# Fitting a minibinder to bacterial phosphoglycolate phosphatase

An aspartate flanked by an arginine and a lysine sits near the start of a helix in bacterial phosphoglycolate phosphatase. This charged patch and the surface around it formed the site for a 65-residue minibinder. All structures and binding changes were computed rather than measured, reflecting how a prediction model judged each variant's interface.

Target sequence: MIEVVLWDNDGLLIDSEAVFFDLTRQVFAGAGYDLSAHYWGIEYLGKARRTREVAEEFGMASRLIDEVIELRDQRFFEALQRPLPLRPGVRDTLDSLRGKVRHGLVTGSPRDKVDLMHHHSGLEGYFDVIVTCDDVTQTKPHPEPYRKAMERFGLDPARCLAVEDSERGLASAHAAGISCIVVPNPLTRIQQFKDAYAVEEEVSGVMKYLG

Starting binder: MTISEQIEALKAEFAAIYRKFSFLDNRIREDGGATPEQEARKAALKARLNVLRGQIEALQAIKDS

This is the structural model for those sequences.
Amino acid sequence: MIEVVLWDNDGLLIDSEAVFFDLTRQVFAGAGYDLSAHYWGIEYLGKARRTREVAEEFGMASRLIDEVIELRDQRFFEALQRPLPLRPGVRDTLDSLRGKVRHGLVTGSPRDKVDLMHHHSGLEGYFDVIVTCDDVTQTKPHPEPYRKAMERFGLDPARCLAVEDSERGLASAHAAGISCIVVPNPLTRIQQFKDAYAVEEEVSGVMKYLG
Amino acid sequence: MTISEQIEALKAEFAAIYRKFSFLDNRIREDGGATPEQEARKAALKARLNVLRGQIEALQAIKDS
């Protein structure tokens, strides 16, 4: 019986990756470069390349890269001061599961960023355990983040269900022995989800497996 | 000032400090390293964020009781 659902955050609960990509695309366009969602999904999200590395591949001069990254970061910080969009069905799903399972968060983002995002997007208080990059030495796709979460709940993998949006997150949960539902977003939809327990269109699809 | 108003004021201060921290941290990452002065500043900002988080959590617990 599943006792805990372990949720990713960025691109799964909060559509922060879409906002970040759109802002990056805008500053690239202002500098004369056309950044596609496909390229970004592969290089930045899939391969974890830094924005500087992506910009260098486009042939941007170092000083222009500095300006582009600074402008993007300022605009993204401004966006963090407002509610970021939740992915479809997120709040209703978390609310429907209240009292039926416990919720954990397993994210590659730092705790301070998560706190800011959840304050403005209304997700404070939903998670009994929050594991961030601050809690681990090895990030996704390494199993450590999920192992840390299970340790804090005191549960075996068989009692946990993970929900992720990406190949890297799926690999992390799978390596920890946890069954993982993948809910891709437009940026990660192109990835391969070989070891997924199931692939769903929205987070509400998780309800099918908690039964 | 109500507890809710106090929490919101602390969250606003948290956001302001986080801005300074995140811009410095990103500059350090993009430059491939930090000077001793940048490391000290980063550590000071992080310490302030930790204090603010603790204050927010304490007031939230009082509000929720």

That aspartate was the target's Asp112. From the binder's first helix, Phe14 and Tyr18 lay against it. From the second, Leu49 touched it while Lys46 and Arg53 formed salt bridges to it. The first helix also spanned the wider site, from the target's His119, past Phe77 and Asp73, to Arg52.

Each variant was made from the best design so far, called the template, and compared with it. Every swap was in the binder.

## The edges of the interface

The first variant put glutamine in place of Glu30 and histidine in place of Arg53, and computed binding went down. Glu30 had rested against the target's Ile69 and shared a backbone hydrogen bond with its Arg52. The binder's Arg53 had formed salt bridges to the target's Asp112 and Asp115. The variant could not be placed reliably on the target. Histidine, shorter and mostly uncharged, was probably a poor partner for the aspartates, but the effects of the swaps could not be separated. Neither was kept.

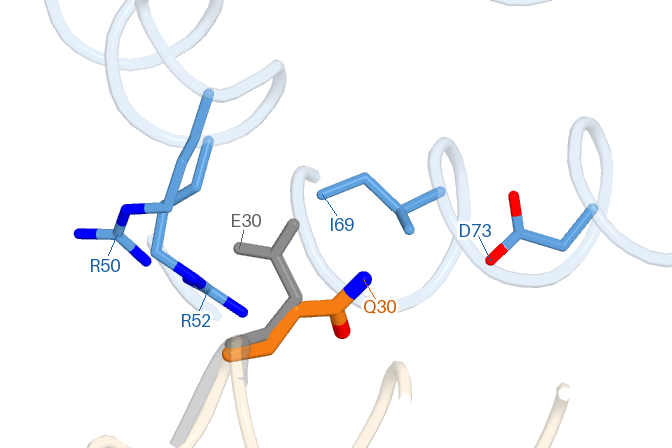
Glutamine (orange) in place of Glu30 (gray), with the variant overlaid on the template's pose and the target's Arg50, Arg52, Ile69 and Asp73 in blue. Only one of the repeated predictions is pictured each time, with dashes for its possible hydrogen bonds; the text goes by what most predictions agree on, which may be fewer bonds.

With alanine in place of Arg48, predicted affinity was essentially unchanged. Neither side chain at this second-helix position made lasting contact with the target, which probably explained the tolerance. The binder's Arg53 came to lie against the target's Arg111 without evident benefit, and the template stayed as it was.

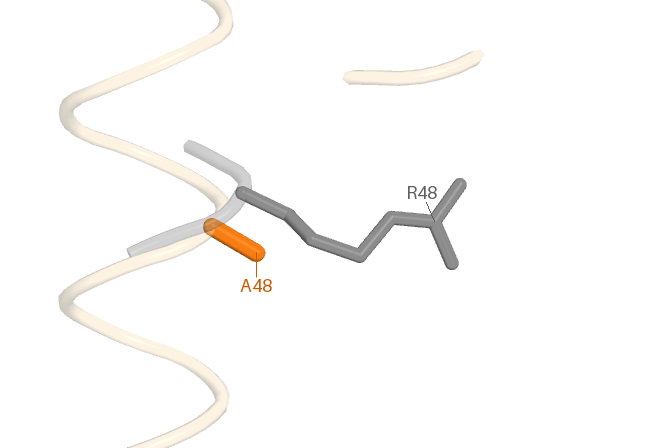
Alanine in place of Arg48, with no target residue near enough to show.

Arginine in place of Lys11 sent computed binding sharply up. The lysine, early in the first helix, had leaned on the target's His119 and hydrogen-bonded to it. Arginine did the same and added a salt bridge to Glu124 in a target loop, plausibly because its broad guanidinium group reached a carboxylate that lysine could not. The gain came even though the binder's Phe23 lost touch with the target's Phe77, and the binder's Glu30 lost its backbone hydrogen bond to the target's Arg52. This variant became the template.

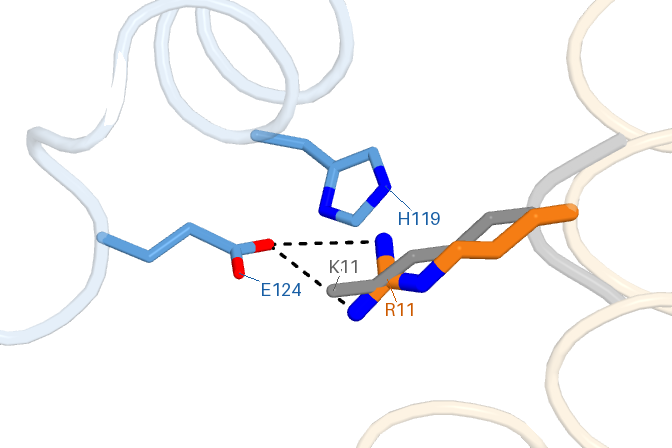
Arginine in place of Lys11, beside the target's His119 and Glu124.

## Around the target's Asp112 and Asp73

A variant with arginine in place of Lys46 underperformed in silico. In the template, this second-helix lysine formed salt bridges with the target's Asp112 and Asp134. Arginine had the same partners, so the contacts did not explain the decline, and lysine was retained. The same conservative swap had thus given opposite results at positions 11 and 46.

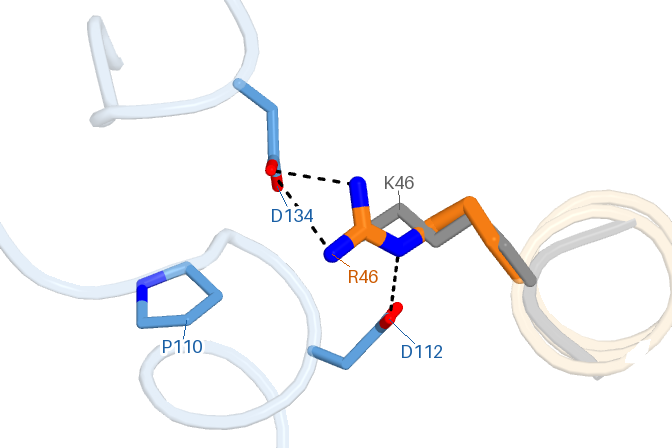
Arginine in place of Lys46, near the target's Pro110, Asp112 and Asp134.

Predicted affinity fell steeply with leucine in place of Asn26. The asparagine, late in the first helix, had hydrogen-bonded to the target's Asp73, and without it no dependable binding arrangement emerged. Leucine is similar in size, but its side chain cannot donate a hydrogen bond, so it probably left the carboxylate facing a nonpolar surface. The swap was discarded.

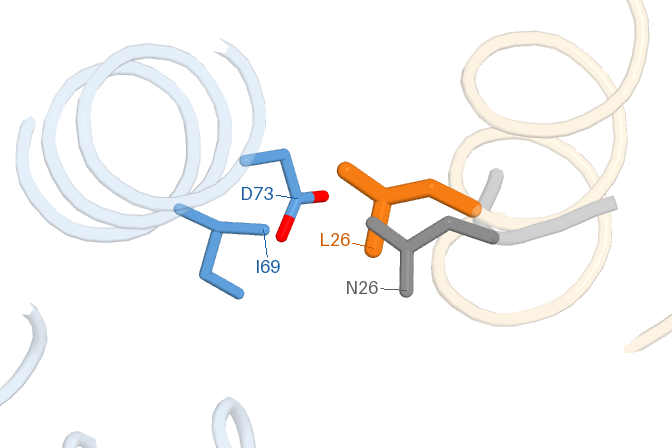
Leucine in place of Asn26, overlaid on the template's pose beside the target's Ile69 and Asp73.

Phenylalanine in place of Tyr18 drove computed binding far down. In the middle of the first helix, the tyrosine had nestled among the target's Phe77, Asp112, Lys113 and Leu116, and phenylalanine touched the same residues. The missing hydroxyl may have suited this partly charged pocket, although the contacts offered no direct explanation. Tyrosine stayed.

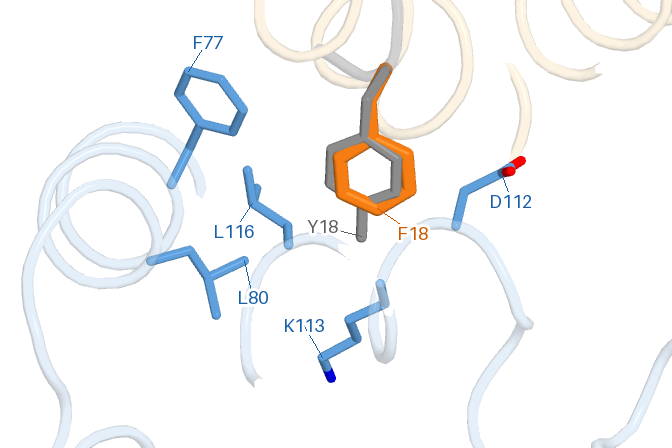
Phenylalanine in place of Tyr18, among the target's Phe77, Leu80, Asp112, Lys113 and Leu116.

With methionine in place of Arg53, predicted affinity fell. Arginine had lain against the target's Arg111 and Asp115 while forming salt bridges with Asp112 and Asp115. Methionine merely rested on Asp115. Removing the charge should have eased repulsion from the target's Arg111, but the salt bridges were apparently worth more, and the template kept its arginine.

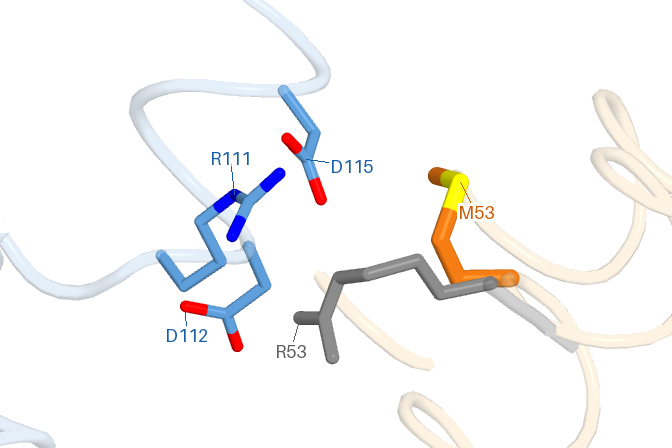
Methionine in place of Arg53, facing the target's Arg111, Asp112 and Asp115.

The next variant carried phenylalanine in place of Asn26 and underperformed badly in silico. Its position on the target was uncertain, and it was set aside. An aromatic ring could not reproduce the amide's hydrogen bond to the target's Asp73, and its bulk may have been hard to accommodate against this acidic stretch of helix.

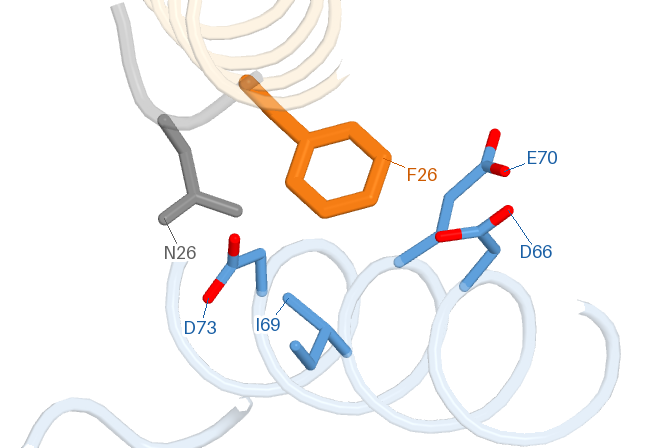
Phenylalanine in place of Asn26, with the target's Asp66, Ile69, Glu70 and Asp73.

Lysine in place of Asn26 brought a large fall in predicted affinity. A positive side chain could in principle have replaced the hydrogen bond to the target's Asp73 with a salt bridge, yet no convincing complex was predicted. Together with leucine and phenylalanine, this suggested that the position needed the particular reach and hydrogen-bonding geometry of a short amide. Asn26 remained.

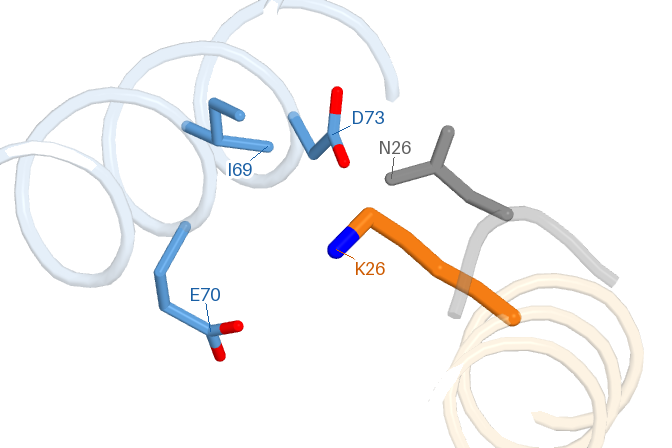
Lysine in place of Asn26, near the target's Ile69, Glu70 and Asp73.

## The target's helix from Arg111 to His119 and its flanking loops

Serine in place of Arg11 was combined with arginine in place of Leu49, and computed binding went down markedly. Arg11 had engaged the target's His119 and Glu124, while the binder's Leu49 had touched the target's Asp112. The new complex was too uncertain for its contacts to be read. Serine was probably too short to do the work of Arg11, and Arg49 may have crowded positive charge between the binder's Lys46 and Arg53. Either could have been responsible, and both were dropped.

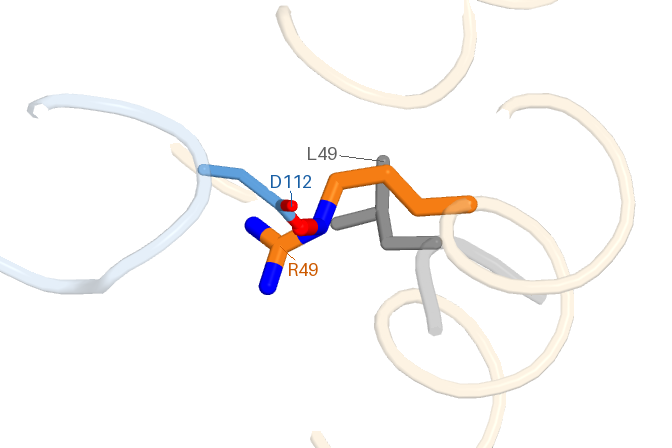
Arginine in place of Leu49, next to the target's Asp112.

With tryptophan in place of Phe21, predicted affinity rose. The phenylalanine, on the first helix, had made no persistent contact with the target. The larger indole reached the target's Pro110, the loop residue just before the helix bearing Asp112. Proline rings often sit well against aromatic faces, so this added nonpolar contact was a likely source of the gain. Trp21 joined Arg11 in the template.

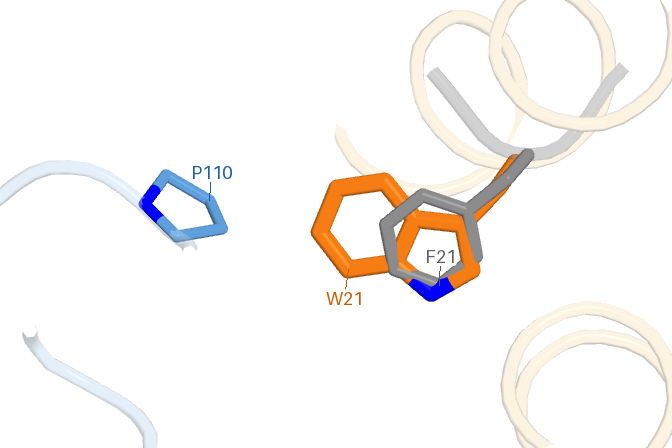
Tryptophan in place of Phe21, beside the target's Pro110.

## Between the target's Phe77 and Asp112

Leucine in place of Arg19 made the binder underperform by a wide margin in silico. From the first helix, arginine had lain against the target's Phe77 and hydrogen-bonded to its Gln74. The variant had no well-defined placement and was not kept. Leucine could offer nonpolar surface to the ring but nothing to the glutamine's amide, which may have contributed to the loss.

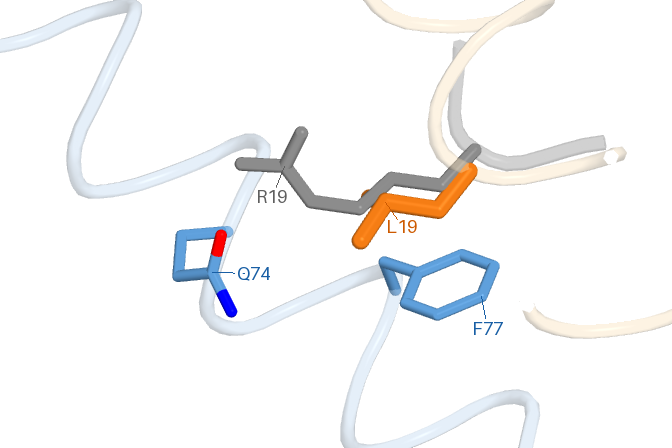
Leucine in place of Arg19, with the target's Gln74 and Phe77.

A variant with glycine in place of Leu49 and lysine in place of Arg53 showed a steep fall in predicted affinity. Glycine gave up leucine's contact with the target's Asp112, while lysine kept a salt bridge to that aspartate but lost the one to Asp115. Renewed contact between the binder's Phe23 and the target's Phe77 did not compensate. Glycine may also have loosened the second helix, though neither swap could be blamed alone. The template was unchanged.

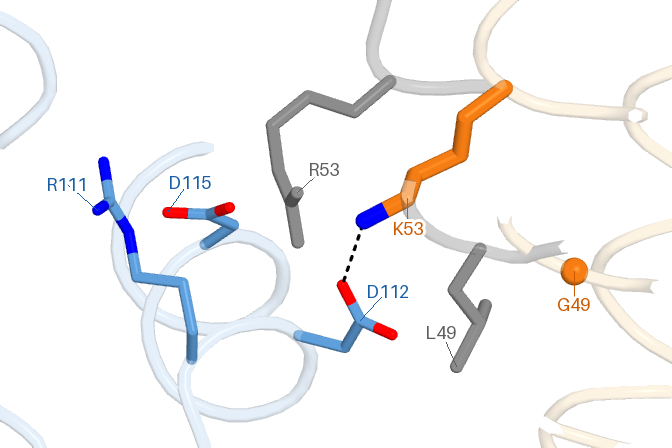
Lysine in place of Arg53 and glycine in place of Leu49, opposite the target's Arg111, Asp112 and Asp115.

Leucine in place of Arg53 took computed binding down a long way. The binder adopted a different pose, with leucine against the target's Glu78 and Gln81, away from arginine's partners Asp112 and Asp115. As with methionine, a nonpolar side chain seemed unable to stand in for the salt bridges, which may also have helped orient the binder. Arg53 was again retained.

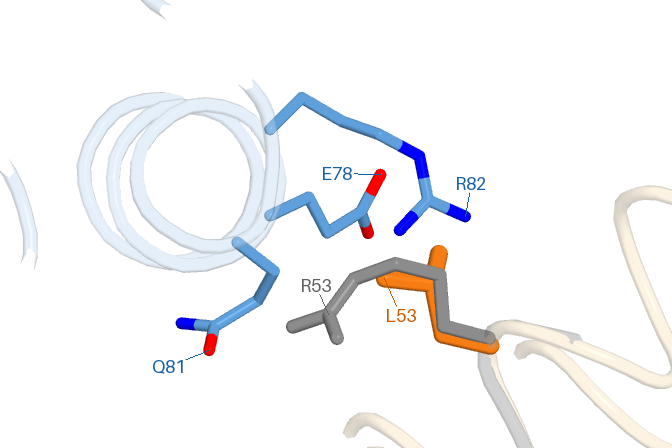
Leucine in place of Arg53, with the template overlaid on the new pose near the target's Glu78, Gln81 and Arg82.

Threonine in place of Ala15, together with asparagine in place of Leu49, gave a variant that outperformed the template in silico. On the first helix, alanine had only grazed the target's Phe77, Gln81 and Leu116, whereas threonine fitted against them. On the second, asparagine preserved leucine's contact with the target's Asp112 and added a hydrogen bond to it. Elsewhere, the binder's Arg11 recovered a hydrogen bond to the target's His119 that had lapsed in the template, and its Arg53 settled against the target's Arg111 and Asp115. Fuller packing and a polar partner for the aspartate were both plausible benefits, but neither was tested alone. Both swaps entered the template.

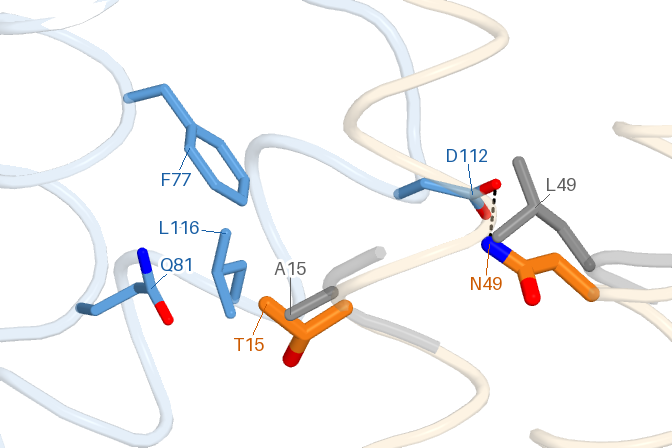
Threonine in place of Ala15 and asparagine in place of Leu49, with the target's Phe77, Gln81, Asp112 and Leu116.

With tryptophan in place of both Tyr18 and Glu30, predicted affinity fell sharply. Trp18 kept tyrosine's neighbours and also reached the target's Leu80, while the binder's Phe14 gained contact with the target's Leu116. In this template, however, Glu30 had a backbone hydrogen bond to the target's Arg50 and a salt bridge to its Arg52, and Trp30 only leaned on Arg52. The binder's Phe23 also parted from the target's Gln74, and the binder's Arg29 lost its backbone hydrogen bond to the target's Arg50. Extra packing apparently could not repay the lost polar interactions, though each swap's share was unknown. Neither was carried forward.

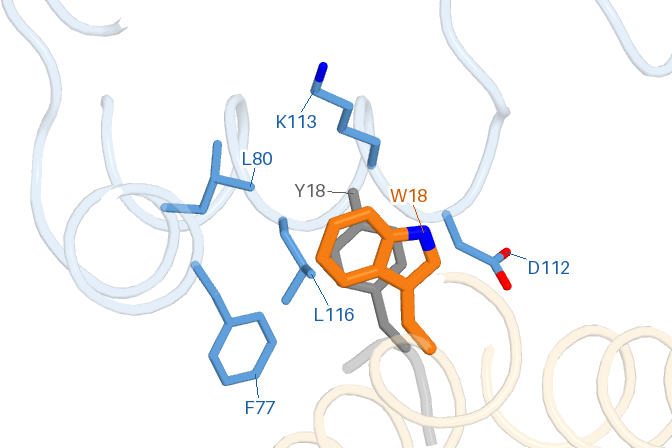
Tryptophan in place of Tyr18, among the target's Phe77, Leu80, Asp112, Lys113 and Leu116.

Threonine in place of Arg19 lowered computed binding. It still touched the target's Phe77 but lacked arginine's hydrogen bond to Gln74, and the backbone hydrogen bond between the binder's Arg29 and the target's Arg50 disappeared. Like the leucine variant, this suggested that position 19 needed length as well as a polar tip. The template kept Arg19.

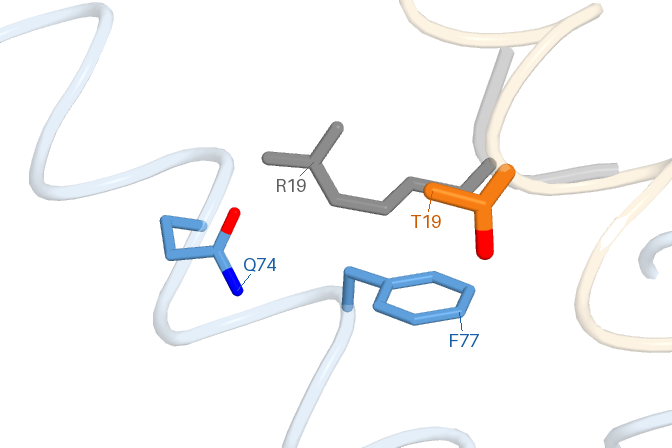
Threonine in place of Arg19, beside the target's Gln74 and Phe77.

## The whole interface

The best design carried arginine in place of Lys11, threonine in place of Ala15, tryptophan in place of Phe21 and asparagine in place of Leu49. It far outperformed the starting binder in silico, and its interface was predicted with confidence.

Final binder: MTISEQIEALRAEFTAIYRKWSFLDNRIREDGGATPEQEARKAALKARNNVLRGQIEALQAIKDS

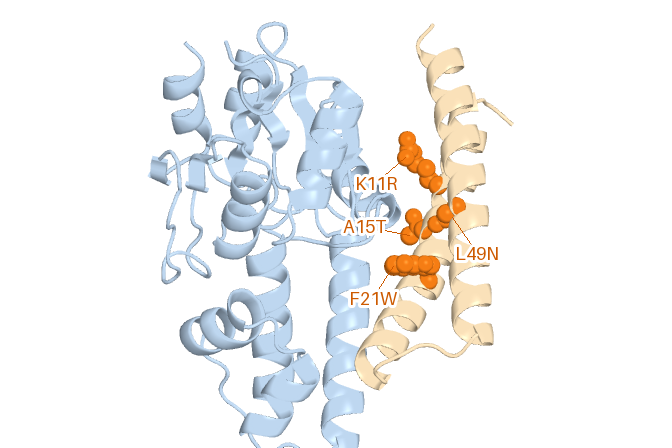
The final complex, with the target in pale blue, the binder in pale orange and the side chains that differ from the start as orange spheres.

On the binder's second helix, the predictions favored positive and hydrogen-bonding groups around the target's Asp112. Lysine at 46 linked it to the target's Asp134, and arginine at 53 linked it to Asp115. Asparagine at 49 added a hydrogen bond, although its benefit was seen only alongside threonine at 15, which fitted against the target's Phe77, Gln81 and Leu116. Position 48 tolerated alanine.

On the first helix, they favored tyrosine at 18 in the central pocket and a large aromatic ring at 21 for the target's Pro110. They also favored polar side chains of matching reach: arginine at 11 for the target's His119 and Glu124, arginine at 19 for its Gln74 and Phe77, and asparagine at 26 for its Asp73. Glutamate at 30 complemented the target's Arg52, though it was never swapped alone.

The predictions argued against nonpolar side chains at binder positions 19, 26 and 53, and against threonine at 19. They also disfavored several swaps that looked chemically reasonable: lysine at 26, arginine at 46 and phenylalanine at 18.